The starting design was an antibody Fv that sat across a largely helical face of its target, a thiamine-binding protein domain-containing protein from Chloroflexota. Every structure and binding effect described here was predicted by computation, and none was measured.

Target sequence: MPPITVSFEVLPGGLPDKAATYAAVDAAIAVVAASGLPYRVGPMETTIEGEYDAIMAVIKQAQEAVLHAGATRVFTLIKVDYDPCGSTIAEKLAKYAE

Starting design: VH: QVQLQESGPGLVKPSETLSLTCTVSGFDSGNPNYHWVRQAPGKGLEWLGVIIFRGITFYNTPFTSRLTISVDTSKNQFSLKLSSVTAADTAVYYCARQESFAFLHWGQGTLVTVSS VL: EIVLTQSPDFQSVTPKEKVTITCRASQSIDFFLHWYQQKPDQSPKLLIKHANQLESGIPSRFSGSGSGTDFTLTINSLEAEDAATYYCQQDYGTLLTFGQGTKLEIK

Residues are numbered sequentially along each chain, without an antibody numbering scheme. Heavy-chain Ile52 and Phe53 and light-chain Thr94 lay against the target helix spanning Ile29 to Ser35, while heavy-chain Asn33, Gln98 and Phe101 hydrogen-bonded to the backbone at its end. Light-chain Phe31, Phe32, Tyr92 and Gly93 covered a second helical stretch of the target, from Asp53 to Gln61. Each variant was built on the best design so far, the incumbent, and compared with it.

For light-chain G93A, the predicted call was worse. The backbone of Gly93 had hydrogen-bonded to target Gln61, and the alanine variant could not be placed reliably on the target. The loop may need the small size or backbone freedom of glycine.

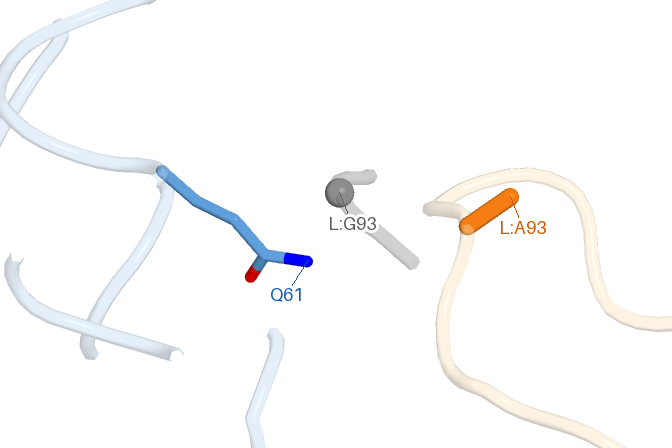
Light-chain G93A beside target Gln61, with the old residue in gray, the new one in orange and the target in blue. The close-ups each come from a single predicted structure, whose polar contacts are dashed; the discussion ignores those that don't recur across predictions.

Following light-chain Y92F, the binder was predicted to bind more weakly. Tyr92 had rested against target Gln61. Phenylalanine keeps the ring and loses only the hydroxyl, but no dependable model of the complex emerged to explain the cost.

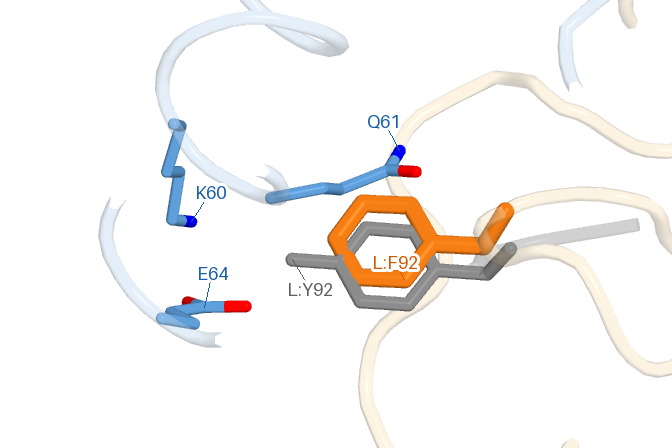
Light-chain Y92F, laid onto the earlier pose, near target Lys60, Gln61 and Glu64.

The light-chain T94A variant was expected to bind less tightly than the incumbent. Thr94 had nestled against target Val31 and Ala34. The variant's placement was uncertain, though alanine plausibly fills too little of that small nonpolar patch.

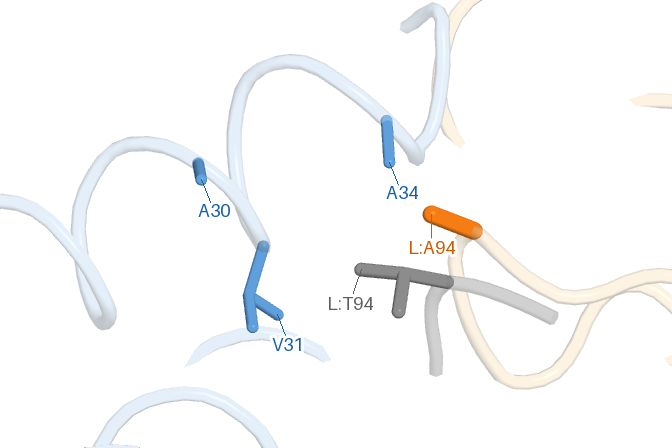
Light-chain T94A, laid onto the earlier pose, with target Ala30, Val31 and Ala34.

The thing to know about heavy-chain N33Q is that it weakened the predicted interaction. Asn33 had hydrogen-bonded to the backbone of target Ala33. Glutamine carries the same amide one carbon farther out, perhaps too far, but the resulting model was too uncertain to show this.

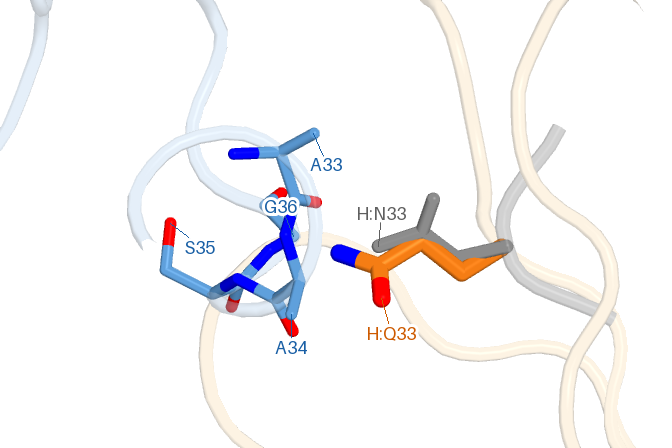
Heavy-chain N33Q, laid onto the earlier pose, beside target Ala33 through Gly36.

For heavy-chain S100V, computed affinity was lower than the incumbent's. Ser100 had only grazed target Ser35, Gly36 and Leu37, and valine gave no clear binding arrangement. A branched, nonpolar side chain may fit poorly where the target helix turns into a loop.

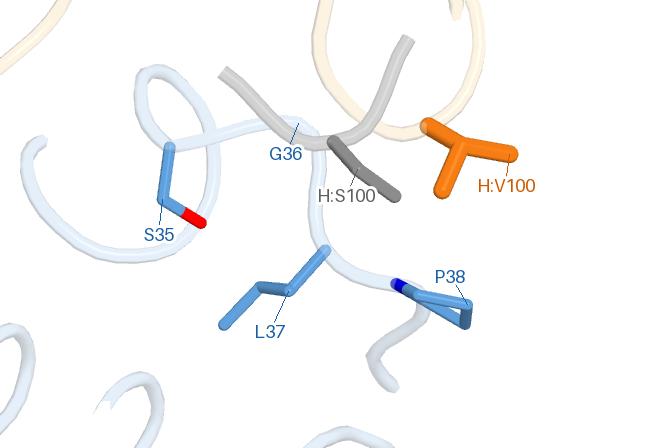
Heavy-chain S100V with target Ser35, Gly36, Leu37 and Pro38.

For light-chain F32L, the predicted call was better. Phe32 had pressed on target Ala57, whereas leucine only brushed Ala57 and Gln61. Meanwhile, light-chain Phe31 gained contact with Ala57, and light-chain Gln53 formed a hydrogen bond to target Glu51. The smaller side chain may have let its neighbors settle closer. This variant became the incumbent.

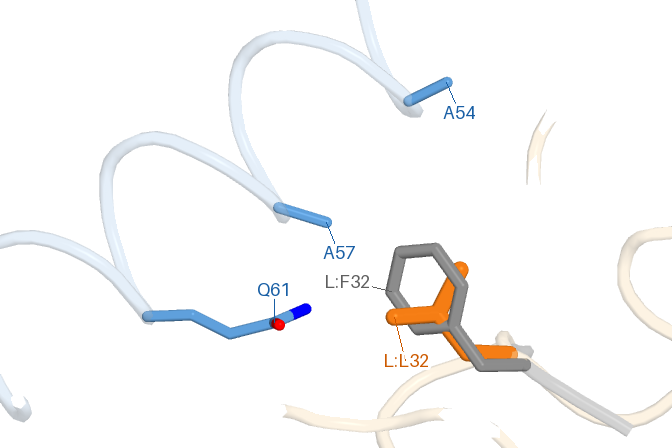
Light-chain F32L facing target Ala54, Ala57 and Gln61.

Following light-chain F31N, modeled binding was far weaker. Phe31 had covered target Asp53, Ala54 and Ala57, and the variant had no trustworthy placement. Alanines leave a shallow, nonpolar surface on a helix, which a broad ring probably covers much better than a small amide.

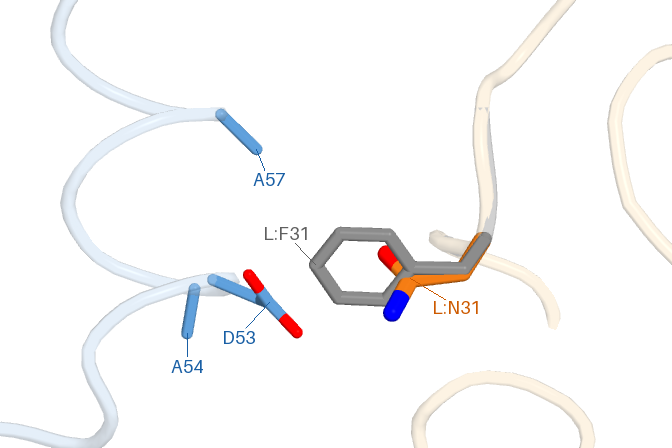
Light-chain F31N, laid onto the earlier pose, with target Asp53, Ala54 and Ala57.

The heavy-chain F53I variant was expected to bind about as well as the incumbent. Phe53 had touched target Ile29 and Ala33, and isoleucine kept only Ala33. Among other shifts, the hydrogen bond to the backbone of target Ala34 passed from heavy-chain Gln98 to heavy-chain Asn33. A smaller hydrophobic residue seemed adequate, but without a gain, phenylalanine stayed.

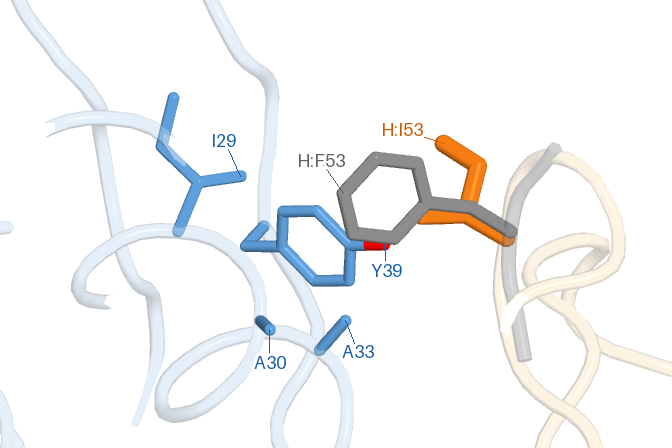
Heavy-chain F53I near target Ile29, Ala30, Ala33 and Tyr39.

The thing to know about light-chain D91L is that it greatly strengthened the predicted interaction. Asp91 had lightly touched target Ala34, Ser35 and Gln61, and leucine merely skimmed Ala34. Heavy-chain Gln98 gained a hydrogen bond to the backbone of target Ser35, while heavy-chain Phe53 lost its packing against target Ile29 and Ala33.

Those contacts hardly explain so large a gain. One possibility is that aspartate paid a price for shedding water at the interface without a charged partner, a cost leucine avoids. D91L joined F32L in the incumbent.

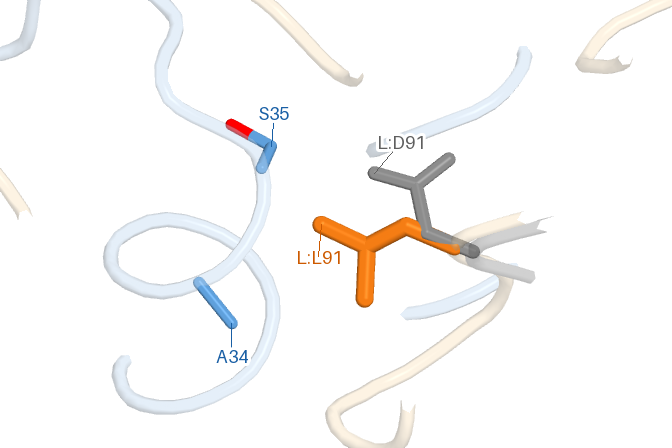
Light-chain D91L beside target Ala34 and Ser35.

For heavy-chain N33Q, now made on this incumbent, computed affinity was far lower. Glutamine kept the hydrogen bond to the backbone of target Ala33 and added contact with Gly36. Light-chain Thr94 also reached target Ala30, but heavy-chain Phe101 lost target Leu37, and light-chain Phe31 and Gln53 lost target Ala54 and Glu51, respectively. Accommodating the longer side chain may have disturbed the wider fit.

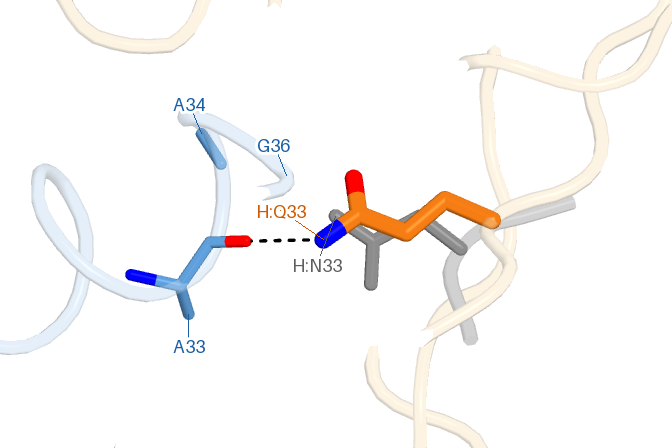
Heavy-chain N33Q with target Ala33, Ala34 and Gly36.

For heavy-chain N31R, the predicted call was no real difference. Asn31 had lain against target Tyr39 in the starting design but had no steady contact in this incumbent, and arginine found none either. That probably explains why the added length and charge mattered little. Asparagine was retained.

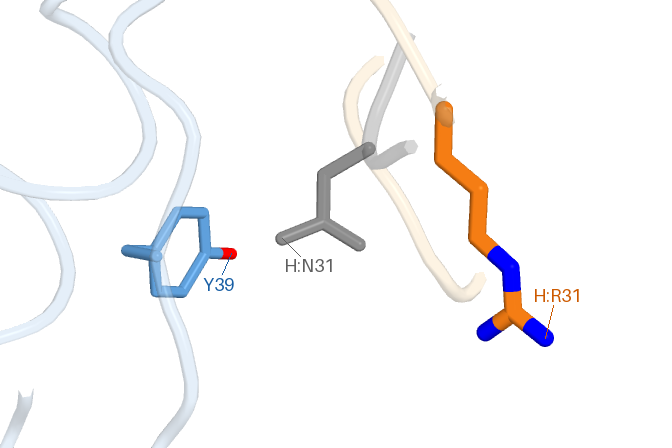
Heavy-chain N31R and target Tyr39.

Following light-chain L32N, the binder was predicted to bind far more weakly. Leu32 had made only glancing contact with target Ala57 and Gln61, yet with asparagine the complex could not be modeled convincingly. The two residues are similar in shape, so together with F32L this suggests a preference for moderate size and nonpolar character.

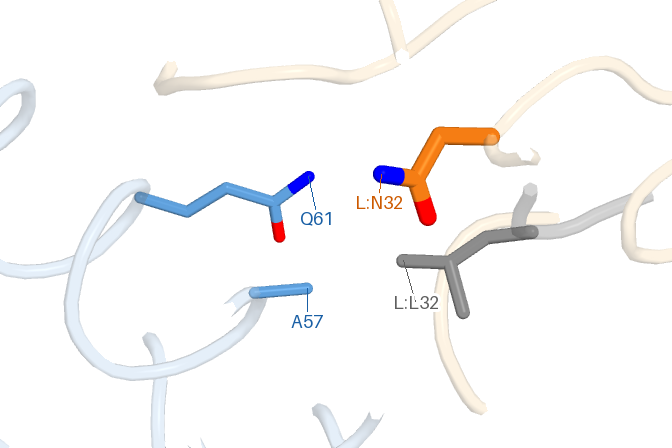
Light-chain L32N facing target Ala57 and Gln61.

The light-chain Y92H variant was expected to bind about as well as the incumbent. By now Tyr92 both leaned on target Gln61 and hydrogen-bonded to Glu64, and histidine, another polar ring, did the same. Light-chain Leu91 and Thr94 gained packing on target Ser35 and Ala30, respectively, while light-chain Phe31 lost target Ala57. Tyrosine stayed.

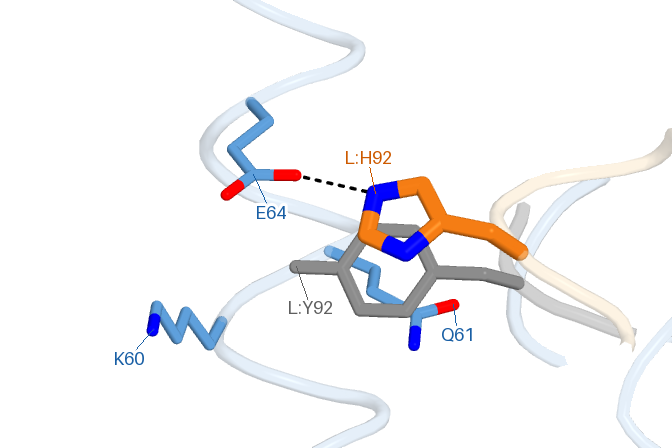
Light-chain Y92H with target Lys60, Gln61 and Glu64.

The thing to know about heavy-chain N31Q is that it left the predicted interaction essentially alone. Neither amide held a lasting contact with the target. Heavy-chain Phe101 slipped off target Leu37 and light-chain Phe31 off target Ala54, apparently at little cost. The substitution was not carried forward.

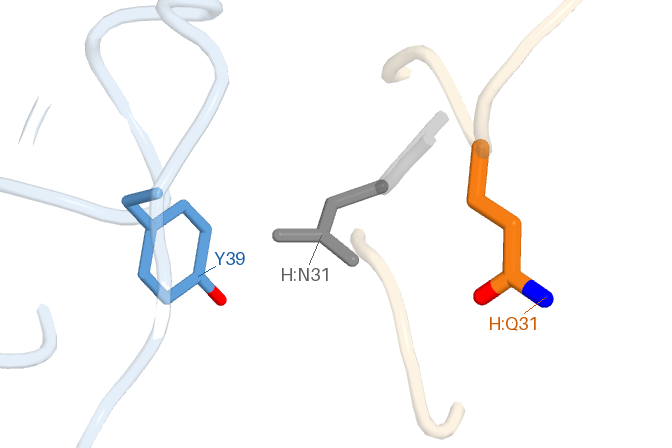
Heavy-chain N31Q and target Tyr39.

For heavy-chain Q98L, computed affinity was higher than the incumbent's. Gln98 had hydrogen-bonded to the backbone of target Ala34 and Ser35, whereas leucine only skirted Ala34 through Gly36. Heavy-chain Asn33 picked up the bond to Ala34, and heavy-chain Ile52 and Phe53 gained packing on target Ala30 and Ile29, respectively. The Leu37 and Ala54 contacts lost in the previous variant went here too. A shorter side chain may have let the heavy chain seat better, and Q98L entered the incumbent.

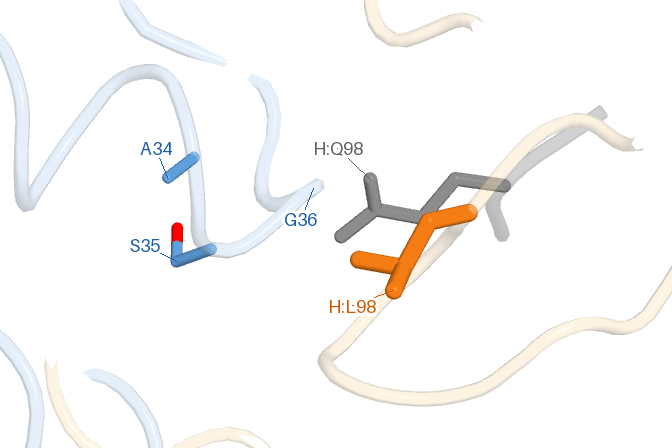
Heavy-chain Q98L beside target Ala34, Ser35 and Gly36.

For heavy-chain L98N, the predicted call was no real difference. In place of leucine's faint contacts, asparagine hydrogen-bonded to the backbone of target Ala34, and light-chain Thr94 reached target Ala30. Since a polar residue did about as well, leucine's advantage over glutamine more likely came from length than from hydrophobicity. Leucine remained.

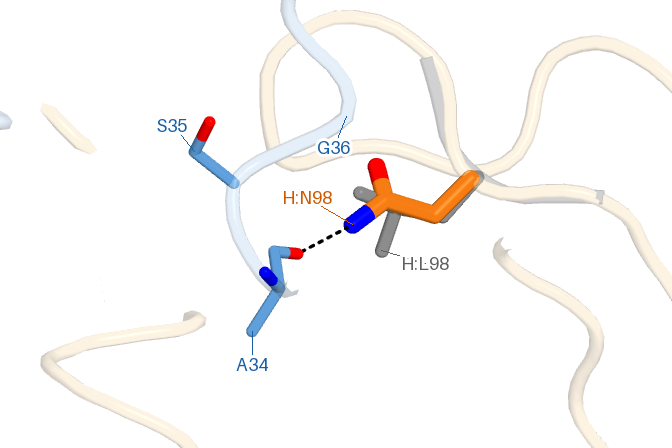
Heavy-chain L98N beside target Ala34, Ser35 and Gly36.

Following light-chain Y92S, modeled binding was about as strong as before. Tyr92 had lain against target Gln61 and Glu64 and hydrogen-bonded to the latter. Serine scarcely reached Gln61, while light-chain Thr94 gained target Ala30. Neither the ring nor its hydrogen bond seemed essential in this background, leaving the earlier Y92F result unexplained. The incumbent was unchanged.

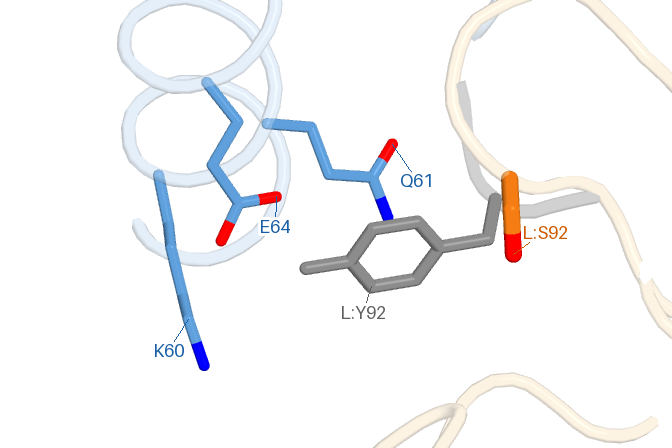
Light-chain Y92S with target Lys60, Gln61 and Glu64.

The best design overall carried light-chain F32L/D91L and heavy-chain Q98L. It was predicted to bind far better than the starting design, and its interface was modeled with confidence.

Final design: VH: QVQLQESGPGLVKPSETLSLTCTVSGFDSGNPNYHWVRQAPGKGLEWLGVIIFRGITFYNTPFTSRLTISVDTSKNQFSLKLSSVTAADTAVYYCARLESFAFLHWGQGTLVTVSS VL: EIVLTQSPDFQSVTPKEKVTITCRASQSIDFLLHWYQQKPDQSPKLLIKHANQLESGIPSRFSGSGSGTDFTLTINSLEAEDAATYYCQQLYGTLLTFGQGTKLEIK

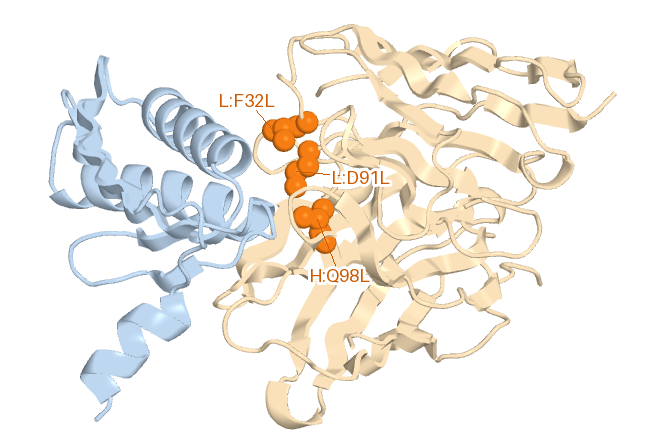
The final complex, with the target in pale blue, the binder in pale orange and the side chains that differ from the start as orange spheres.

The predictions favored a binder that covers this target's alanine-rich helices with nonpolar side chains and hydrogen-bonds to the backbone from target Ala33 to Gly36. In the final model, those bonds came from heavy-chain Asn33 and the backbones of heavy-chain Ser100 and Phe101. Heavy-chain Ile52, Phe53, Phe58 and Phe101 and light-chain Phe31 and Thr94 supplied much of the packing. Light-chain Gln53 and Gly93 hydrogen-bonded to target Glu51 and Gln61, respectively, and light-chain Asp30 formed a salt bridge with target Lys60.

Among the positions varied, the predictions favored a light chain with an aromatic ring at 31, leucine at 32 and 91, glycine at 93 and threonine at 94. In the heavy chain they favored asparagine at 33, serine at 100, and leucine or asparagine at 98. Heavy-chain 31 and 53 tolerated the substitutions tried, and light-chain 92 accepted histidine or serine in later designs, although phenylalanine hurt at the start.

The predictions argued against asparagine at light-chain 31 or 32, aspartate at light-chain 91, alanine at light-chain 93 or 94, glutamine at heavy-chain 33 or 98, and valine at heavy-chain 100. Each retained substitution made only light contact with the target itself, which suggests that the size and polarity of residues beside the main contacts deserve as much attention as the contacts do.